The starting design is a 124-residue nanobody that sits against a largely helical patch of its target, a coil containing protein from unclassified Caudoviricetes. Every structure and outcome described here comes from a prediction, not from an experiment.

Target sequence: MNTKERIKEAVKAGVKIRSIADKAEVSYYRISSVVNPASYKSETKFDRFEEARINEALDNIKNAI

Starting design: QVQLVESGGGLVQPGGSLRLSCVASGFSFSSYSRVIVGWFRQAPGKEREGLSLISSSGSVYTSYSDSVKGRFTISRDNAKNTVYLQMNSLKPEDTAVYYCVAGVMVRGRPYYYWGQGTQVTVSS

The two are predicted to dock like this:
Amino acid sequence: MNTKERIKEAVKAGVKIRSIADKAEVSYYRISSVVNPASYKSETKFDRFEEARINEALDNIKNAI
Amino acid sequence: QVQLVESGGGLVQPGGSLRLSCVASGFSFSSYSRVIVGWFRQAPGKEREGLSLISSSGSVYTSYSDSVKGRFTISRDNAKNTVYLQMNSLKPEDTAVYYCVAGVMVRGRPYYYWGQGTQVTVSS
Repeated sequence: MNTKERIKEAVKAGVKIRSIADKAEVSYYRISSVVNPASYKSETKFDRFEEARINEALDNIKNAI
Repeated sequence: QVQLVESGGGLVQPGGSLRLSCVASGFSFSSYSRVIVGWFRQAPGKEREGLSLISSSGSVYTSYSDSVKGRFTISRDNAKNTVYLQMNSLKPEDTAVYYCVAGVMVRGRPYYYWGQGTQVTVSS
């Protein structure tokens, strides 16, 4: 499952976009653009370091629940 | 001053193995709450490709193509301030300059430090 799919599944499960963004140290709007693509003009593309930080944040959120 | 120095590159026959090392100086991998270090490579005429990243906690994140899957392994030794890339079953397509890179977050901003690169050549 790729990083974008993981974000979408986490939000569907009730995880707040801001929680992901804060833990991953990635812009709220870059995370939000994955969840609400119709509200944005272009598709977000994460670099490898952003992907690593997002995946780590999602792992930590899962373990804390 | 942050510096990353790669070593372990060279000429190897197809099917061979190499272990690349990256020693960091000017900071400790343990001193920052979020230091992600890893390996990229660039073959002649191709775009730079991310291989594998490893976090301060030791979590490994791989985002490269299936062509290297299962053959390359990243590891780190915090006591030596060093990150390794073990490359097995090497193929001519693996010929490239291999770069160590560190991503450090400072007050919400990313800073990236690159090594000079080490040449890996896989040829009979």

Residues are numbered sequentially along each chain, not by an antibody scheme. The target's F49 is surrounded by the binder's I36 (CDR1), F40 (framework), L53 (CDR2), and V101 and Y112 (CDR3). Binder F40, L53 and S63 also rest against target R48. From CDR1, R34 forms salt bridges with target E25 and E56, hydrogen bonds to the backbone of target K23 and leans on target R53. In CDR2, S55 and S57 hydrogen bond to target E56, while Y61 lies across target A52, N55 and E56. In CDR3, M105 touches target E25 and R53.

The first round tries A102K in CDR3. When introduced into this binder, it is predicted to impair binding. The alanine only grazes target F49, and with lysine the complex cannot be placed reliably, so there are no new contacts to read. A long, charged side chain may be hard to accommodate so near that aromatic ring. The starting design remains the current lead.

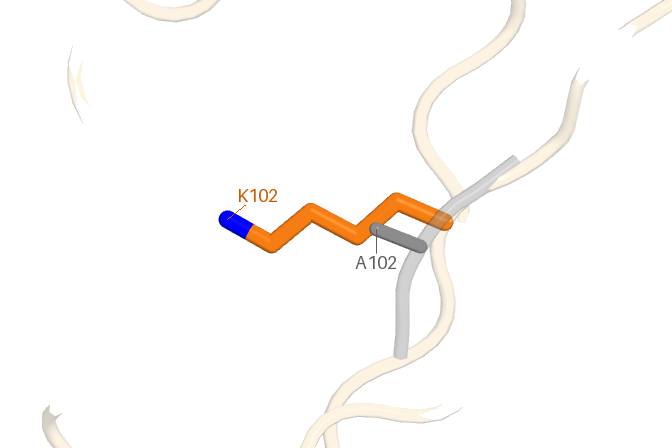
Close-up of A102K, with the old side chain in gray and the new one in orange; target residues, blue in these views, are too distant to appear here. Throughout, dashed lines are the polar contacts of just the one model drawn; some don't hold up in repeat predictions, and the text doesn't count them.

The next round pairs V101W with M105F, both in CDR3. The way I read the prediction, the pair is a loss for binding. V101 contacts target F49, and M105 lies against target E25 and R53, but the variant has no dependable binding geometry. Two bulky rings could crowd these sites, although this round cannot apportion the blame. Neither is kept.

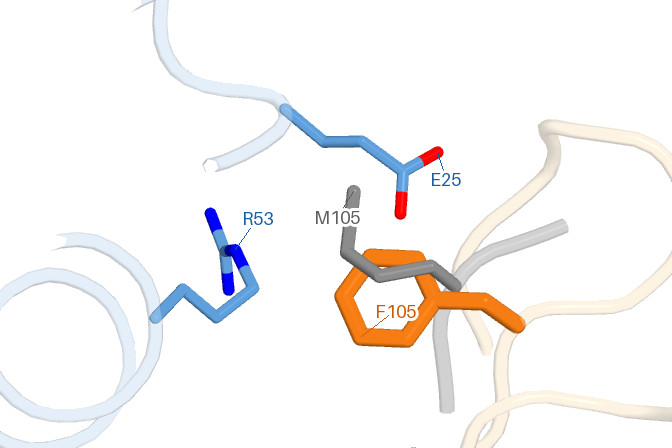
M105F beside target E25 and R53, with the variant overlaid on the earlier design's pose.

For the variant combining I36D and Y61L, the computed affinity declines. In the current lead, I36 helps enclose target F49 and Y61 covers target A52, N55 and E56. Where the variant would sit is uncertain. Aspartate brings a charge into a hydrophobic cluster, and leucine lacks tyrosine's broad face, so either could be responsible. The current lead stands.

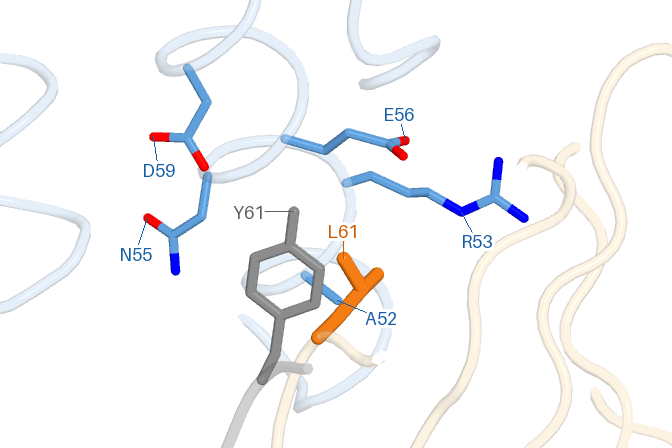
Y61L with target A52, R53, N55, E56 and D59.

The calculations indicate that S28T in CDR1 with V104I in CDR3 is roughly neutral toward complex formation. Neither position holds a lasting contact with the target, before or after, which probably explains why a little extra bulk matters so little. Elsewhere, the positive charge of binder R34 comes close to that of target R53, with no evident net cost. The pair is not carried forward.

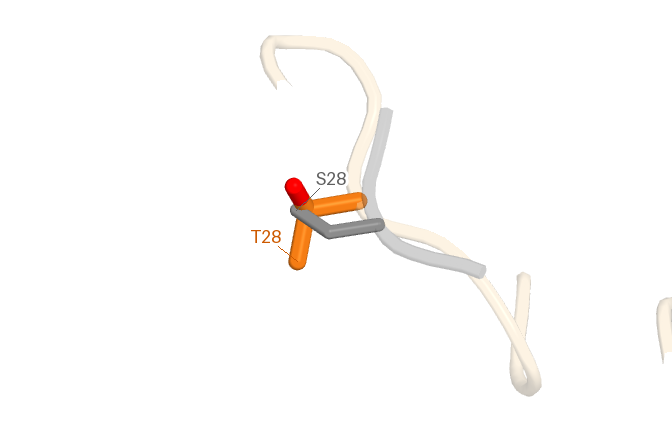
S28T, with no target residue near enough to draw.

Now, when it comes to R34E with M105L, predicted binding gets worse. The original arginine pairs with target E25 and E56, and the methionine rests on target E25 and R53. The variant settles into no trustworthy arrangement. A glutamate facing two target glutamates would be expected to turn attraction into repulsion, though the branched leucine may contribute too. Both replacements are dropped.

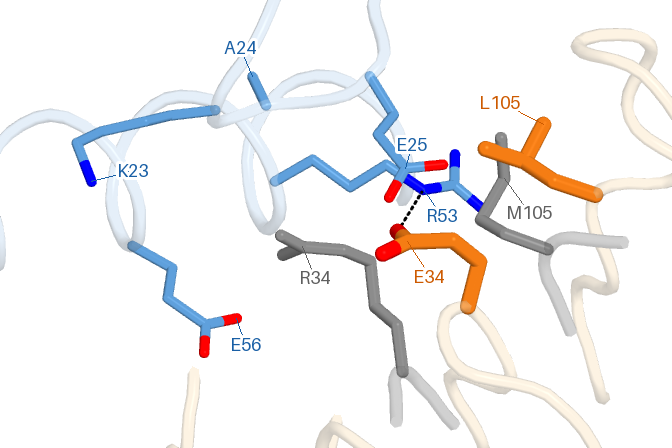
R34E and M105L with target K23, A24, E25, R53 and E56.

When introduced on its own, M105F is predicted to impair binding. Methionine's contacts with target E25 and R53 give way to a complex too uncertain to interpret. A flexible chain plausibly fits against those long, charged side chains better than a rigid ring does. Since this replacement is harmful alone, its earlier pairing tells us little about V101W. Methionine stays.

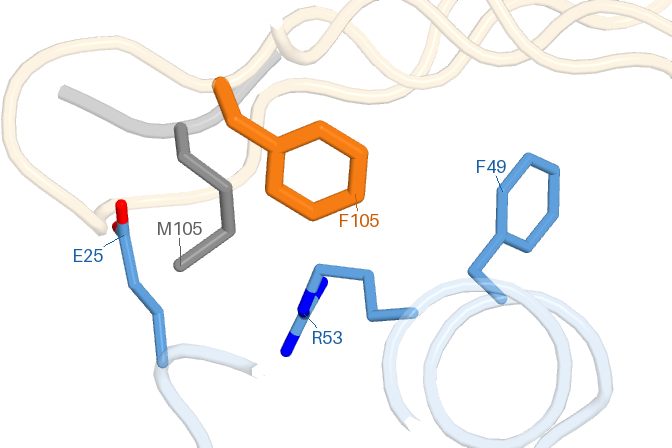
M105F with target E25, F49 and R53.

As I see the modelled result, Y112W in CDR3 is a loss for binding. The tyrosine sits against target F49, whereas the tryptophan variant finds no convincing position on the target. Being aromatic is apparently not enough here. The larger double ring may fit poorly, or the tyrosine hydroxyl may matter in a way the contacts do not show. The starting design is still the current lead.

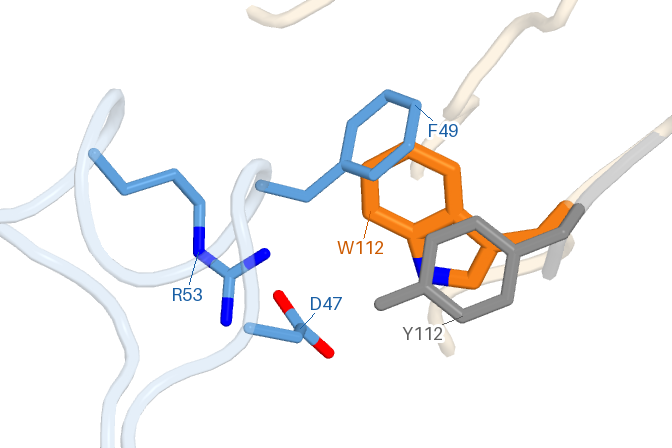
Y112W near target D47, F49 and R53, with the variant overlaid on the earlier design's pose.

For the variant with S56T in CDR2 and G103E in CDR3, the predicted affinity improves. Binder position 56 has no persistent target contact as either serine or threonine. G103 only brushes target F49, but E103 presses against both F49 and R53 and forms a salt bridge with that arginine. Glutamate suits such a spot because its carbon stem can lie beside a ring while its charged tip reaches a positive partner. That makes G103E the likelier contributor, though it is not tested alone. The gain comes despite binder F40 and S63 losing contact with target R48, and both replacements enter the current lead.

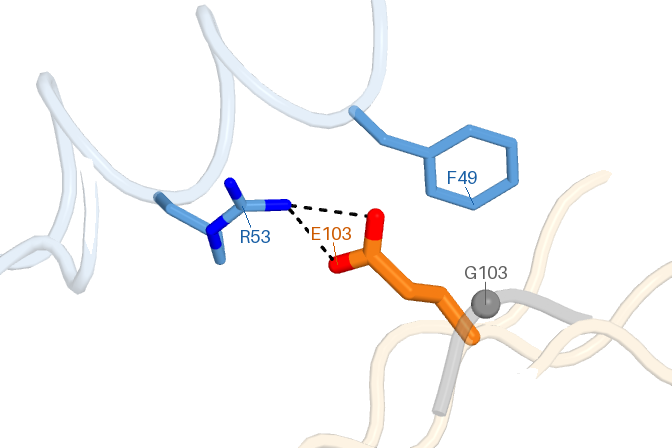
G103E with target F49 and R53.

The calculations indicate that V60D, in CDR2, favors complex formation. Neither valine nor aspartate engages the target steadily, so the differences appear elsewhere. The neighboring binder residue S59 now touches and hydrogen bonds to target E56, and binder R34 gains a contact with target A24. The aspartate may act indirectly, by shifting how the loop sits. V60D joins the current lead.

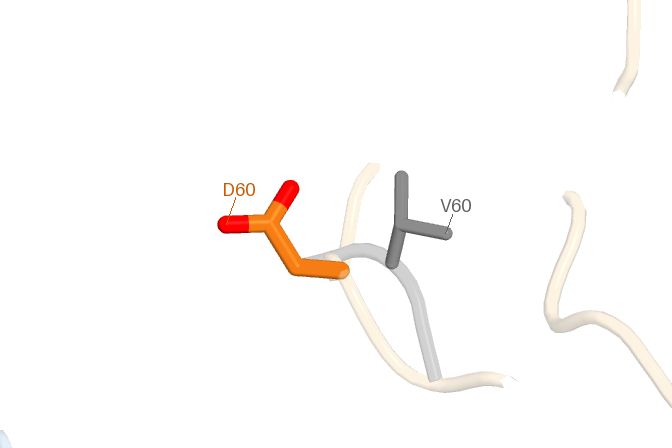
V60D, with no target residue within drawing range.

When it comes to M105I, modelled binding gets worse. Isoleucine still contacts target E25 and R53, as methionine does, while binder R34 loses touch with target A24. Keeping the same neighbors does not guarantee the same fit: isoleucine branches near the backbone and may follow this surface less well than a slender methionine. The replacement is set aside.

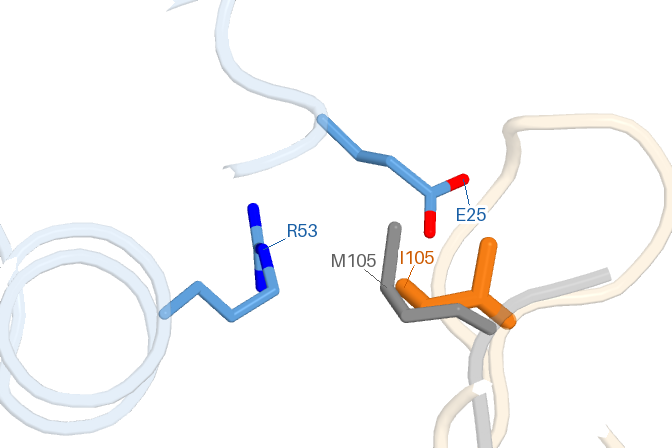
M105I with target E25 and R53.

Introduced together, M105R and Y112D are predicted to impair binding severely. In the current lead, M105 meets target E25 and R53 and Y112 meets target F49, but the variant yields no reliable complex. Arginine could be repelled by target R53 even with E25 nearby, and aspartate would replace an aromatic partner of F49 with a small charged group. Their effects cannot be separated, and neither is retained.

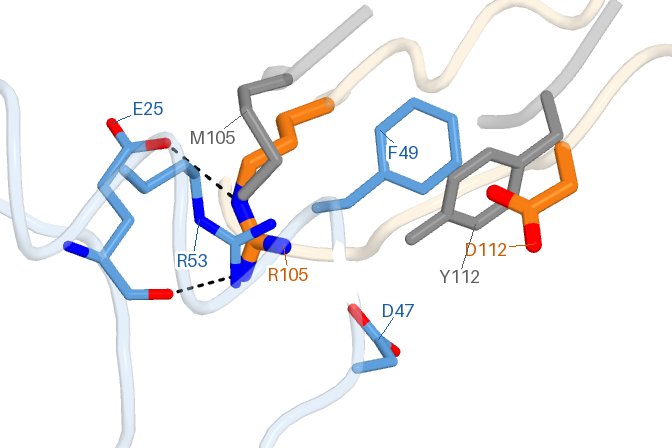
M105R and Y112D with target E25, D47, F49 and R53.

The way I see it, V104I alone is close to a non-event for predicted binding. Although it lies between two CDR3 residues that touch the target, position 104 makes no sustained contact with either side chain. The hydrogen bond from binder S57 to target E56 disappears without much apparent consequence. The current lead keeps its valine.

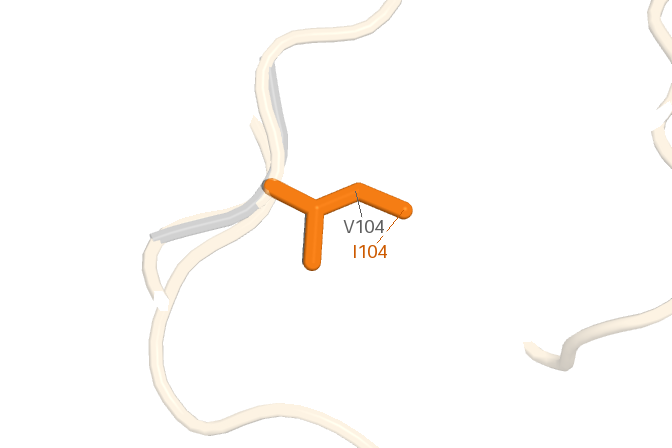
V104I, with no target residue close enough to show.

For the E103R variant, the computed affinity declines sharply. The glutamate lies against target F49 and R53 and pairs with the latter's charge, while the arginine variant cannot be positioned with confidence. The natural inference is that a salt bridge has become a repulsion between two arginines. This single replacement supports the value of a negative charge here, and E103 stays.

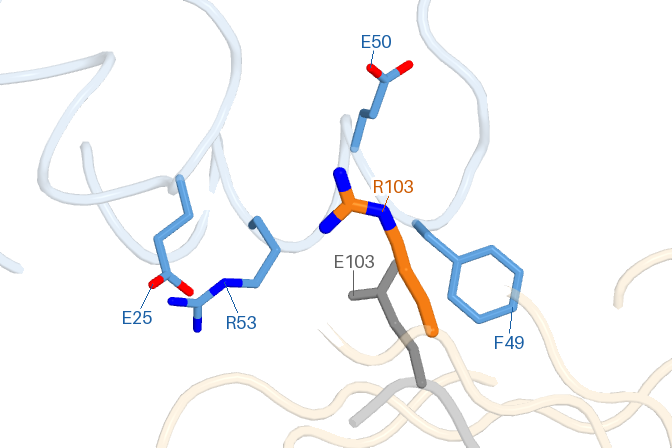
E103R with target E25, F49, E50 and R53.

The calculations indicate that Y61E with Y112I strongly disfavors complex formation. Where Y61 spans target A52, N55 and E56, E61 contacts target E56 and D59, placing its negative charge close to that of D59. Meanwhile, I112 scarcely reaches target F49, against which the tyrosine rests. Other contacts go too: binder R34 with target A24, binder I36 with target A52, and the packing of binder S59 against target E56. Charge repulsion and poorer coverage of F49 probably both contribute. The current lead is unchanged.

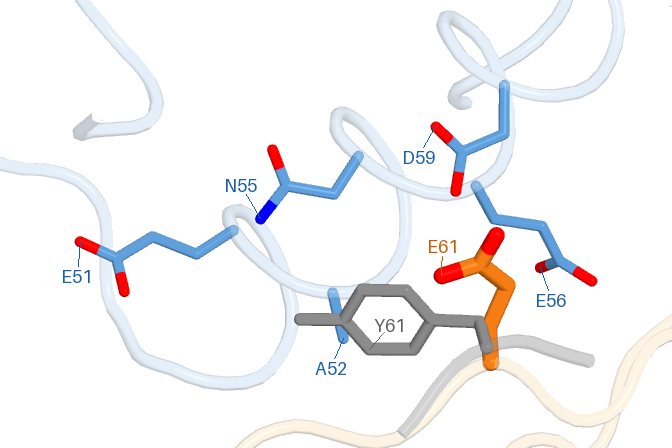
Y61E with target E51, A52, N55, E56 and D59.

Now, with G58S in CDR2, predicted binding gets better. Neither glycine nor serine holds a steady contact with the target, and the only other difference is that binder R34 leaves target A24, so the contacts do not explain the gain. Serine might restrain a flexible loop, but that is conjecture. G58S is carried into the current lead.

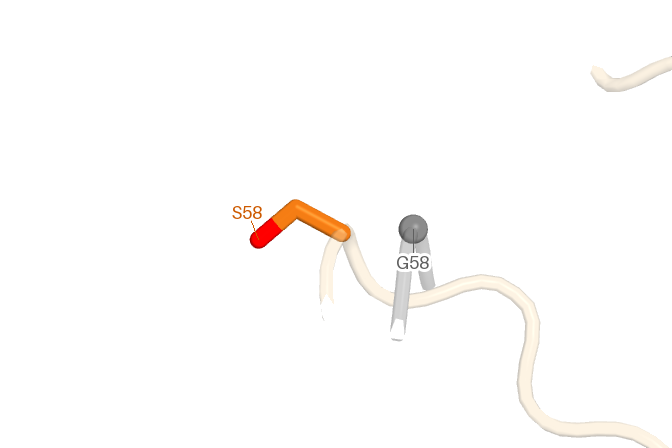
G58S, with no target residue near enough to appear.

When introduced into this binder, S57R and Y112L together are predicted to impair binding greatly. S57 hydrogen bonds to target E56, whereas R57 only skims it and forms no salt bridge despite the opposite charge. L112 still touches target F49, as the tyrosine does, but binder E103 no longer nestles against target R53. Arginine may be too long for its site, and leucine may be a poor substitute for a flat ring. Neither effect is isolated, and both replacements are discarded.

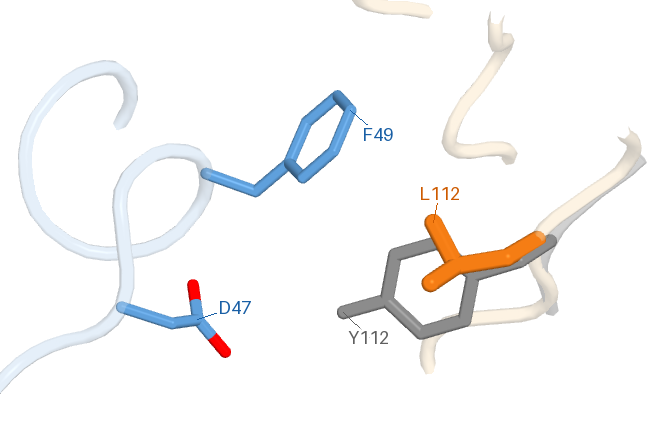
Y112L with target D47 and F49.

The best design overall carries S56T, G58S, V60D and G103E. It is predicted to bind far better than the starting design, with moderate confidence in its modelled interface.

Final design: QVQLVESGGGLVQPGGSLRLSCVASGFSFSSYSRVIVGWFRQAPGKEREGLSLISTSSSDYTSYSDSVKGRFTISRDNAKNTVYLQMNSLKPEDTAVYYCVAEVMVRGRPYYYWGQGTQVTVSS

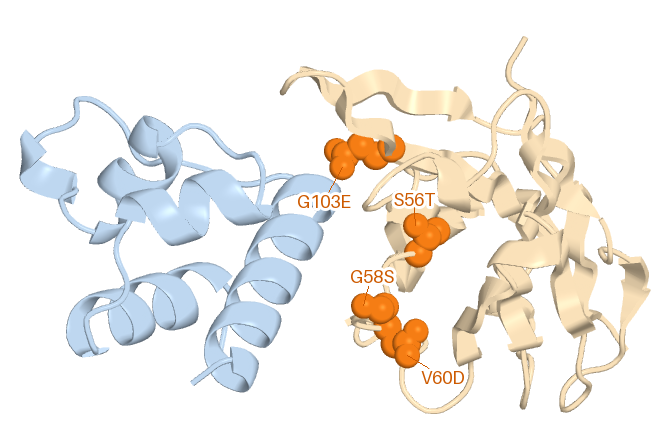
The whole final complex, with the target in pale blue, the binder in pale orange and the side chains that differ from the start as orange spheres.

The predictions favor a binder that encloses target F49 and matches the charges around it. The enclosure comes from the hydrophobic and aromatic side chains of binder I36, F40, L53, V101 and Y112, with F40, L53 and the backbone of G50 also engaging target R48. For the charges, they favor arginine at binder position 34 facing target E25 and E56, and glutamate at 103 facing target R53. Small hydroxyl side chains at binder positions 55, 57 and 59 hydrogen bond to target E56, a broad tyrosine at 61 covers the helix, and a flexible methionine at 105 lies against target E25 and R53. Serine at 58 and aspartate at 60 also help, without steady contacts of their own.

The predictions argue against lysine at binder position 102, arginine at 103, and phenylalanine or isoleucine at 105. Every variant lacking Y112 fares worse, though only tryptophan is tested alone. Acidic residues at 34, 36 or 61 and arginine at 57 also look best avoided, with the caution that each appears only alongside another replacement.